Interviewer: The target is the bacterial large ribosomal subunit protein bL21: MYAVVRTGGQQYRVSTGDTITVKRLEAEVGAEVELSDILLIAGGDAGPQIGAPVVDGAVVRARVDSHQKGDKRETFKYIRRHRSRVRRGFRPSETTLTITAVEA

The starting nanobody, numbered sequentially, is: QVQLQESGGGLVQAGGSLRLSCAASGQGYRIIAMGWFRQAPGKEREFVALIIYDEDRAYYADSVQGRFTISRDNAETTVYLQMNSLKPEDTAVYYCAALALNLKNPHLADLYWGQGTQVTVSS

Modelled complex:
């Protein structure tokens, strides 16, 4: 079973146990957060639940693992070789989440 | 990016039939679901039909159940909407939609829309 959740203007396909990195959330490391902007739930025994525009009554629970800057890691190292071709004005603060539950 | 091209819309008499097509193209993504939505003037866009590729199952809005059939071409990421027993209330712009995963980051999903095709059912 998986959900497609929208956060920070992007959509993520998630199942319990997944780790995703999203636009920064206002929560402390170790806190549990709820993602309720759910567009689709599928892959279970029941048929899919389709948002109109969101799936009412569904929630995805996640634990905040860390906060960081996105361009500081892999992208920053690679970008140095091509800095004149890479966009420089986009450095989002990020939050890494572990999905703890998908509740339909 | 995924690009969607709809075709098959037009004017039809009540009780008639039309077949819509939506061809998806693009690289770097894997489509996991495709479907159809429609929007009549002055109304919100509403769900019509969906096919989920992992399940190979079709789902329909109650208002079209038994009259519309969604199907796909396994060789060319193309979906079809066969619309039978058309009614004036089916008049709308029909939009193809695709949900696609980014191959470099499969947790990222993007929702793509076609430009729409007009279906007009005259009484």
């Amino acid at each position: 079973m998986y959900a497609v959740v929208r956060t920070g203007g992007q959509q993520y396909r998630v199942s319990t146990g997944d780790t995703i990195t999203v636009k920064r959330l206002e929560a402390e490391v170790g806190a549990e957060v709820e993602l309720s902007d759910i567009l689709l739930i599928a892959g279970g025994d029941a048929g899919p639940q389709i948002g109109a525009p969101v799936v009412d009554g569904a929630v995805v629970r996640a634990r905040v693992d860390s906060h960081q800057k996105g361009d500081k890691r892999e992208t920053f190292k690679y970008i140095r070789r091509h800095r004149s071709r890479v966009r420089r004005g986009f450095r989002p603060s990020e939050t890494t989440l572990t999905i703890t539950a998908v509740e339909a | 990016q995924v690009q969607l091209q709809e075709s098959g819309g037009g004017l039809v008499q009540a009780g008639g039939s039309l077949r819509l097509s939506c061809a998806a193209s693009g690289q770097g993504y894997r489509i996991i679901a495709m479907g159809w939505f429609r929007q009549a003037p002055g109304k919100e866009r509403e769900f019509v039909a969906l096919i989920i590729y992992d399940e190979d199952r079709a789902y329909y809005a109650d208002s079209v159940q038994g009259r519309f059939t969604i199907s796909r071409d396994n060789a060319e990421t193309t979906v079809y909407l066969q619309m039978n027993s058309l009614k004036p209330e089916d008049t709308a712009v029909y939009y193809c939609a695709a949900l696609a995963l980014n191959l470099k980051n499969p947790h990222l999903a993007d929702l793509y829309w076609g430009q729409g095709t007009q279906v007009t059912v005259s009484s």

Designer: The structures and binding effects here are model predictions, so experiments might show something different.

Interviewer: What do Leu101Phe and Leu108Val do together in the binder's CDR3?

Designer: They are predicted to weaken binding, so the starting design remains the current lead. Leu101 originally rests against target Arg13, and Leu108 against target Gln10 and Tyr12. The mutant cannot be placed reliably, and either replacement could be responsible.

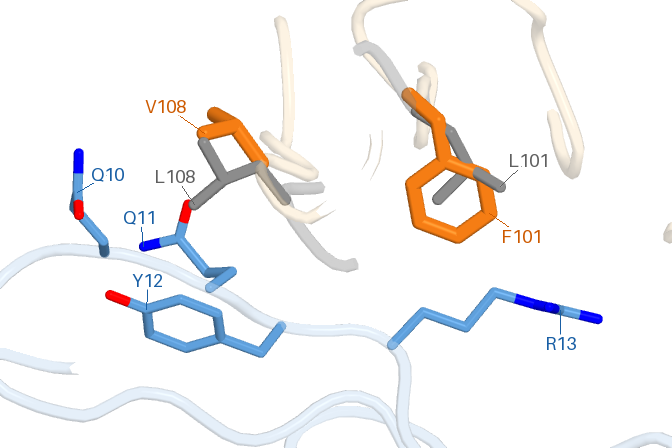
Leu101Phe and Leu108Val are overlaid on the earlier pose near target Gln10, Tyr12 and Arg13, with old side chains gray, new ones orange and target residues blue. These views use one predicted model apiece and draw its polar contacts as dashes; some don't hold up in repeat predictions, and the text doesn't count them.

Interviewer: And Ala109Val, in the same loop?

Designer: Predicted affinity rises sharply, making this the current lead. Alanine contacts target Gln11 and shares a backbone hydrogen bond with it. Valine keeps both interactions and also reaches target Val4 and Tyr12. Its branched, nonpolar side chain probably fills space that alanine leaves empty.

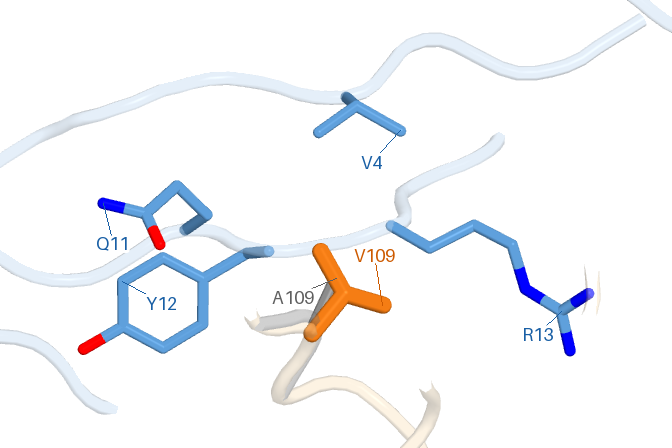
Ala109Val is shown with target Val4, Gln11, Tyr12 and Arg13.

Interviewer: How does Ile52Tyr fare in CDR2?

Designer: It is a large predicted loss, and isoleucine stays. Both side chains lie against target Pro48, so the larger ring finds no new partner, but the contacts don't explain so steep a drop.

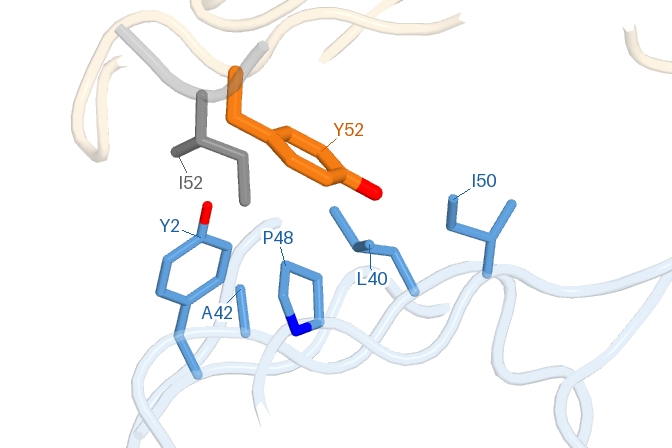
Ile52Tyr is shown with target Tyr2, Leu40, Ala42, Pro48 and Ile50.

Interviewer: What about Leu108Gln in CDR3?

Designer: It is expected to reduce affinity, so leucine is kept. Glutamine makes a hydrogen bond to target Gln10 but gives up leucine's packing against Gln10 and Tyr12. A polar contact that competes with water may be poor compensation for covering those side chains.

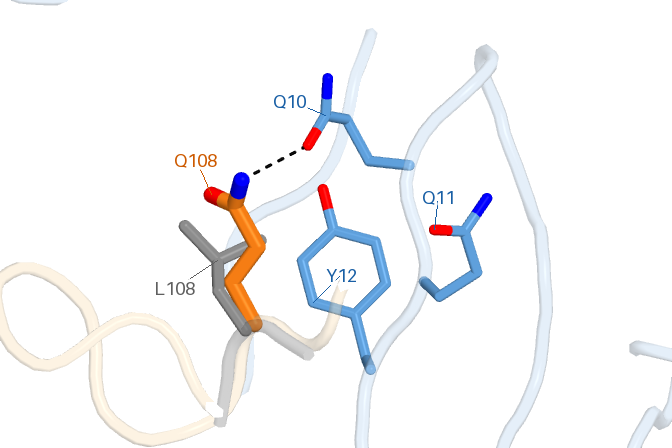
Leu108Gln is shown with target Gln10, Gln11 and Tyr12.

Interviewer: Suppose CDR2 takes Leu50Glu while CDR3 takes Leu108Lys?

Designer: The pair is predicted to be very damaging and is dropped. In the current lead, Leu50 touches target Pro48 and Ile50, while Leu108 covers target Gln10 and Tyr12. No dependable pose emerges for the mutant. Burying charges against these surfaces could be costly, though their separate effects are unknown.

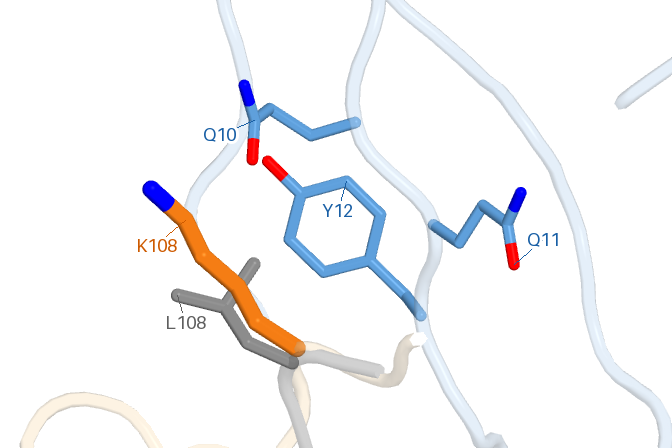
Leu108Lys is shown with target Gln10, Gln11 and Tyr12.

Interviewer: What happens with Leu99Trp and Leu111Asn, both in CDR3?

Designer: They are predicted to be tolerated, with affinity about unchanged, and neither is adopted. Leu99 only grazes target Val4 and Leu40, whereas tryptophan sits firmly against them. Binder position 111 skims target Gln11 either way, and binder Ile52 gains contact with target Ala42. The extra packing brings no evident net benefit.

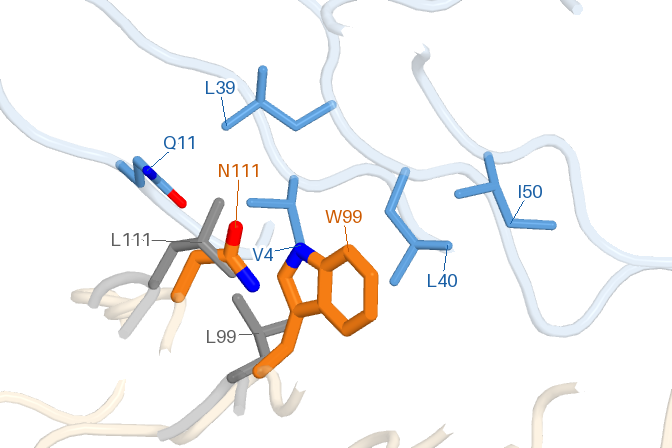
Leu99Trp and Leu111Asn are shown with target Val4, Gln11, Leu39, Leu40 and Ile50.

Interviewer: And Asp54Tyr in CDR2?

Designer: Predicted affinity falls, so aspartate stays. It forms a salt bridge with target Arg13, while tyrosine finds no lasting contact. Losing that charge pairing is the likely cost.

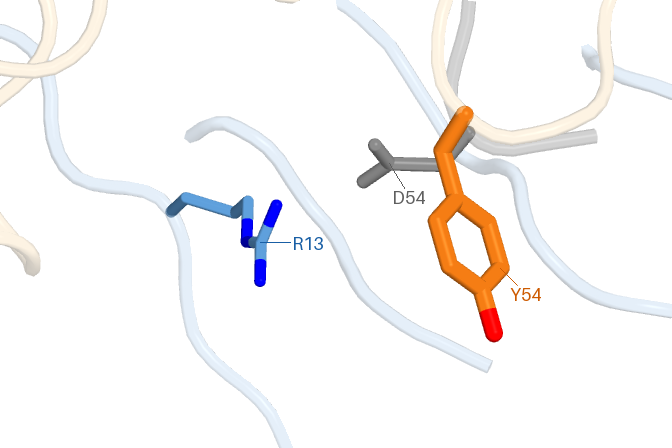
Asp54Tyr is shown with target Arg13.

Interviewer: What comes of Ile32Trp in CDR1 with Tyr59Asn in CDR2?

Designer: Together they are predicted to strengthen binding, and the mutant becomes the current lead. Ile32 hardly reaches target Arg13, but tryptophan's broad ring spans target Tyr2, Val4 and Arg13. Tyr59 lies against target Gly47 and Pro48; asparagine hydrogen-bonds to the Pro48 backbone and contacts Pro48 and Ile50. Binder Arg57 also gains hydrogen bonds to the backbone of target Gly44 and Asp45. Either replacement, or both, could account for the improvement.

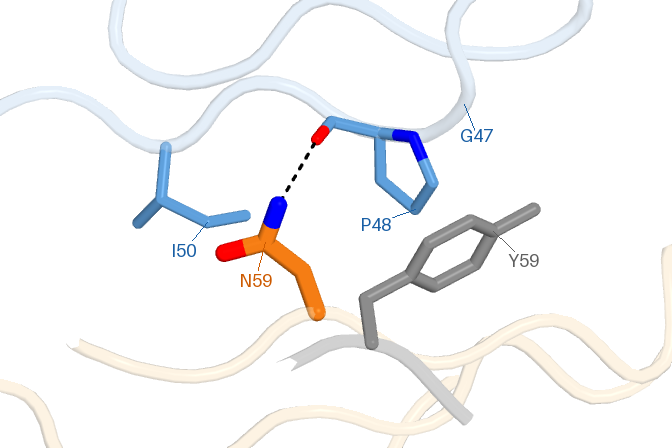
Tyr59Asn is shown with target Gly47, Pro48 and Ile50.

Interviewer: How does Leu50Phe do in CDR2?

Designer: It is a predicted loss and is set aside. Phenylalanine meets target Ile50 just as leucine does, but binder Asn59 loses its contact with that residue. The rigid ring may disturb the fit of its neighbors.

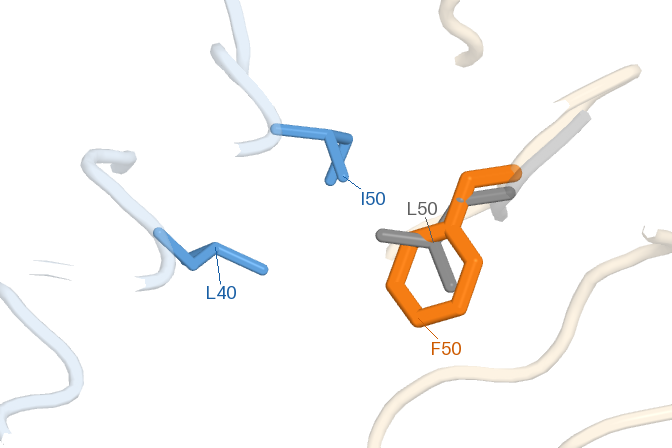
Leu50Phe is shown with target Leu40 and Ile50.

Interviewer: And Leu50Gly?

Designer: This is expected to reduce affinity too, so leucine remains. Glycine has no side chain to reach target Ile50. Binder Arg57 also loses its bond to target Gly44, and binder Leu101 its packing against target Arg13. Binder Arg30 moves away from the like-charged Arg13, apparently without making up the difference. With phenylalanine also disfavored, leucine's intermediate size seems to suit this spot.

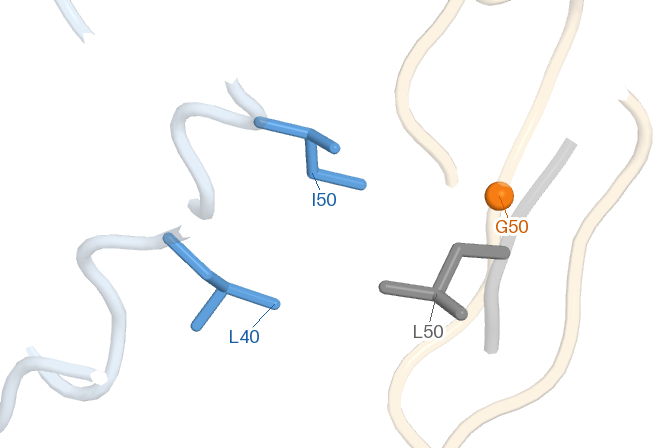
Leu50Gly is shown with target Leu40 and Ile50.

Interviewer: What does Ile52Tyr do in the current lead?

Designer: Here it is predicted to be advantageous, and it is carried forward. The pose shifts: where isoleucine touches target Pro48, tyrosine lies against target Ala42 and Gly43 and hydrogen-bonds to the Gly43 backbone. Binder Trp32 trades target Val4 for Ala42. Binder Phe47 and Leu50 leave target Ile50, which now meets framework Phe37, while Phe47 gains target Gly47. The same replacement is a large predicted loss before Trp32 and Asn59 arrive, so one or both probably make this arrangement accessible.

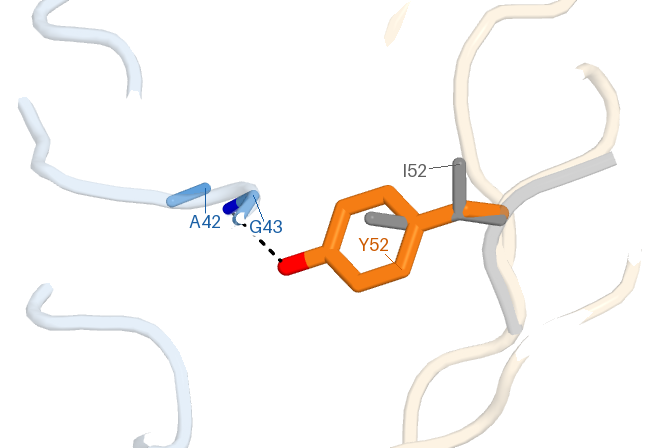
Ile52Tyr is shown near target Ala42 and Gly43, with the old binder overlaid on the new pose.

Interviewer: What about Val109Thr in CDR3?

Designer: It is predicted to weaken binding, and valine stays. Threonine keeps the backbone bond to target Gln11 and the packing against Val4 and Arg13, but no longer packs against Gln11 or Tyr12. The side chains are similar in shape, which suggests that this site prefers a methyl group to a hydroxyl.

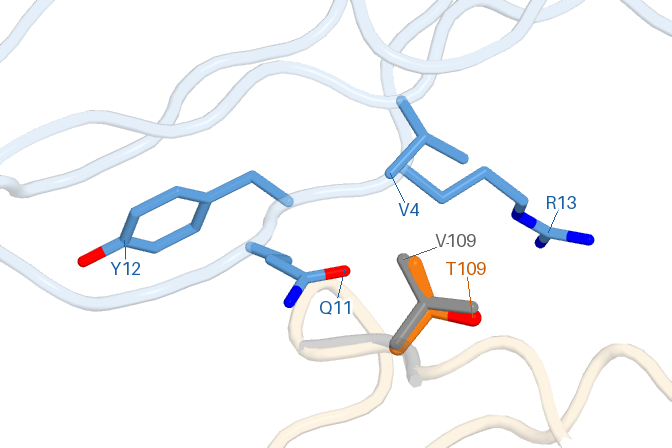
Val109Thr is shown with target Val4, Gln11, Tyr12 and Arg13.

Interviewer: And Asn59Tyr, restoring the original CDR2 residue?

Designer: Predicted affinity drops, so asparagine is retained. In the current lead it touches target Gly47 and hydrogen-bonds to the backbone of target Asp45. Tyrosine packs against Gly47 and Pro48 without that bond, and binder Tyr52 loses its bond to target Gly43. Binder Phe47 moves from Gly47 and Pro48 back to target Ile50, while binder Trp32 gains target Val4 and Leu40. Asparagine thus appears to support the arrangement that suits Tyr52.

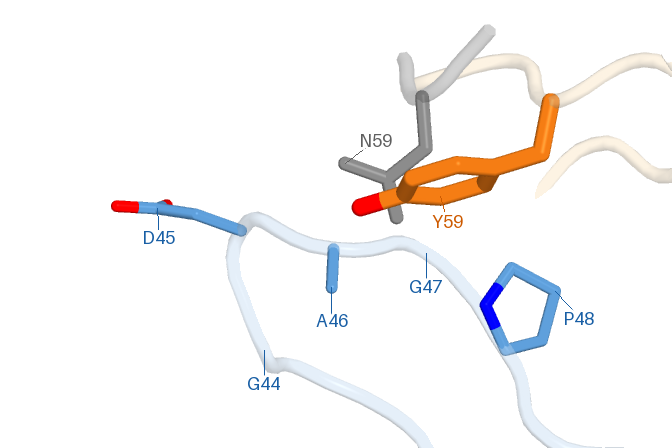
Asn59Tyr is shown with the target loop from Gly44 to Pro48.

Interviewer: How does Tyr52Lys fare in CDR2?

Designer: It is expected to reduce affinity greatly and is not kept. Tyrosine packs against target Ala42 and Gly43 and bonds to the backbone there, while the lysine mutant has no trustworthy pose. A flexible, charged chain is probably a poor substitute for a flat ring on these small residues.

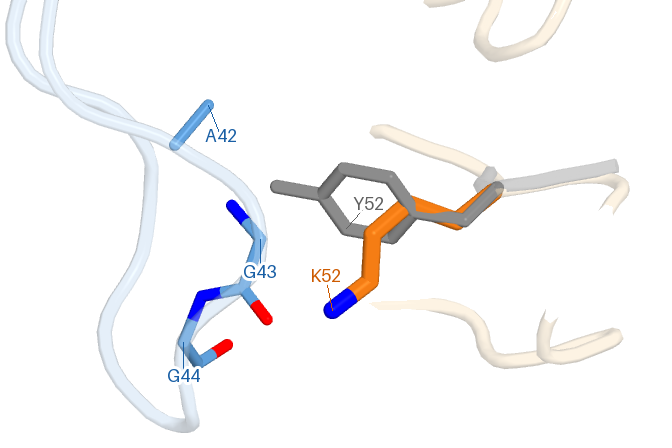
Tyr52Lys is overlaid on the earlier pose near target Ala42, Gly43 and Gly44.

Interviewer: What if Tyr52Gly is paired with Leu108Trp?

Designer: That is a large predicted loss, leaving the current lead in place. Glycine removes the ring lying on target Ala42 and Gly43, and tryptophan adds bulk where leucine meets target Gln10 and Tyr12. The mutant's placement is too uncertain to reveal new contacts, and either replacement could contribute.

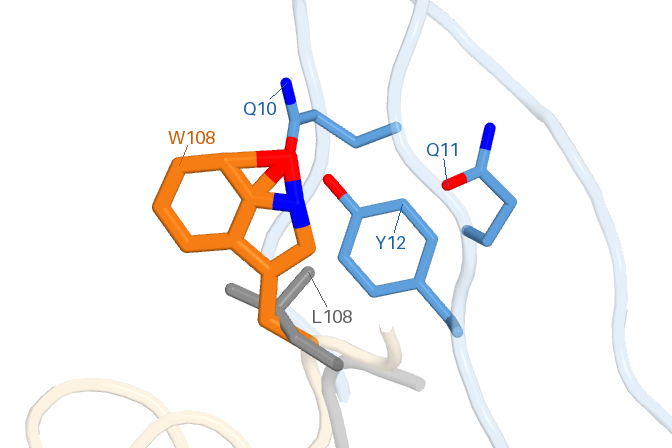
Leu108Trp is shown with target Gln10, Gln11 and Tyr12.

Interviewer: And Leu50Trp with Tyr52Lys?

Designer: Predicted affinity falls steeply, so neither is adopted. Tryptophan keeps leucine's contact with target Pro48 and adds a hydrogen bond to target Tyr2. Lysine merely brushes Tyr2, giving up tyrosine's hold on target Ala42 and Gly43, and binder Trp32 and Arg57 also lose contacts with those residues. New contacts from binder Leu99, Pro106 and Trp113 don't appear to compensate. Tyr52Lys alone is already a large predicted loss, so tryptophan's own effect is unclear.

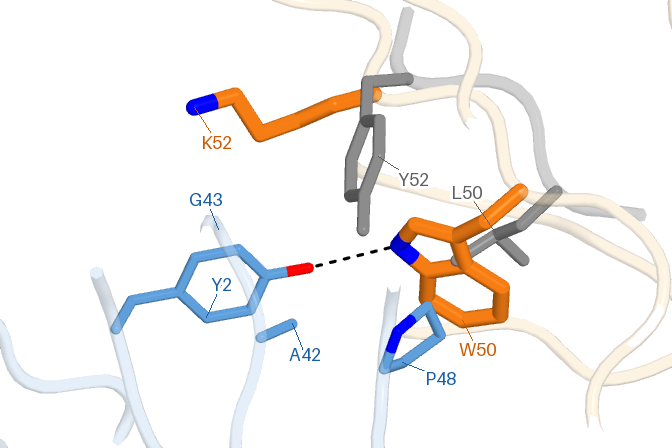
Leu50Trp and Tyr52Lys are shown with target Tyr2, Ala42, Gly43 and Pro48.

Interviewer: Which design comes out best overall?

Designer: The one carrying Ile32Trp, Ile52Tyr, Tyr59Asn and Ala109Val. It is predicted to bind far more strongly than the starting design, with a confidently modelled interface.

Its sequence is: QVQLQESGGGLVQAGGSLRLSCAASGQGYRIWAMGWFRQAPGKEREFVALIYYDEDRANYADSVQGRFTISRDNAETTVYLQMNSLKPEDTAVYYCAALALNLKNPHLVDLYWGQGTQVTVSS

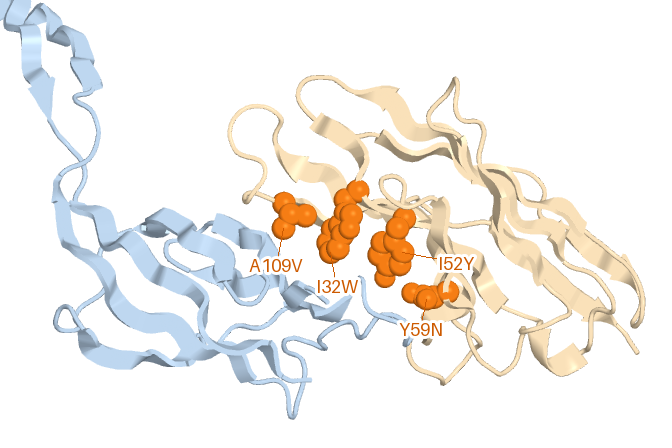
The final complex shows the target in pale blue and the binder in pale orange, with side chains that differ from the start as orange spheres.

Interviewer: What does this target want from a binder?

Designer: Along the target strand from Gln10 to Arg13, the predictions favor backbone pairing through binder His107 and Val109, backed by nonpolar side chains: valine at 109 against target Val4 and Tyr12, and leucine at 108 over target Gln10 and Tyr12. Binder Trp32 spans target Tyr2, Arg13 and Ala42, though its benefit is seen only alongside Asn59.

Around target Ala42 to Pro48, they favor a ring at binder position 52, leucine at 50, and polar groups that reach the exposed backbone, supplied by Tyr52, Arg57 and Asn59. Tyrosine at 52 is favored only with Trp32 and Asn59 in place. Aspartate at 54 is preferred to tyrosine, although its salt bridge is absent from the final interface.

The predictions argue against polar substitutes at binder positions 108 and 109, lysine at 52, phenylalanine or glycine at 50, and tyrosine at 59 once Tyr52 is present.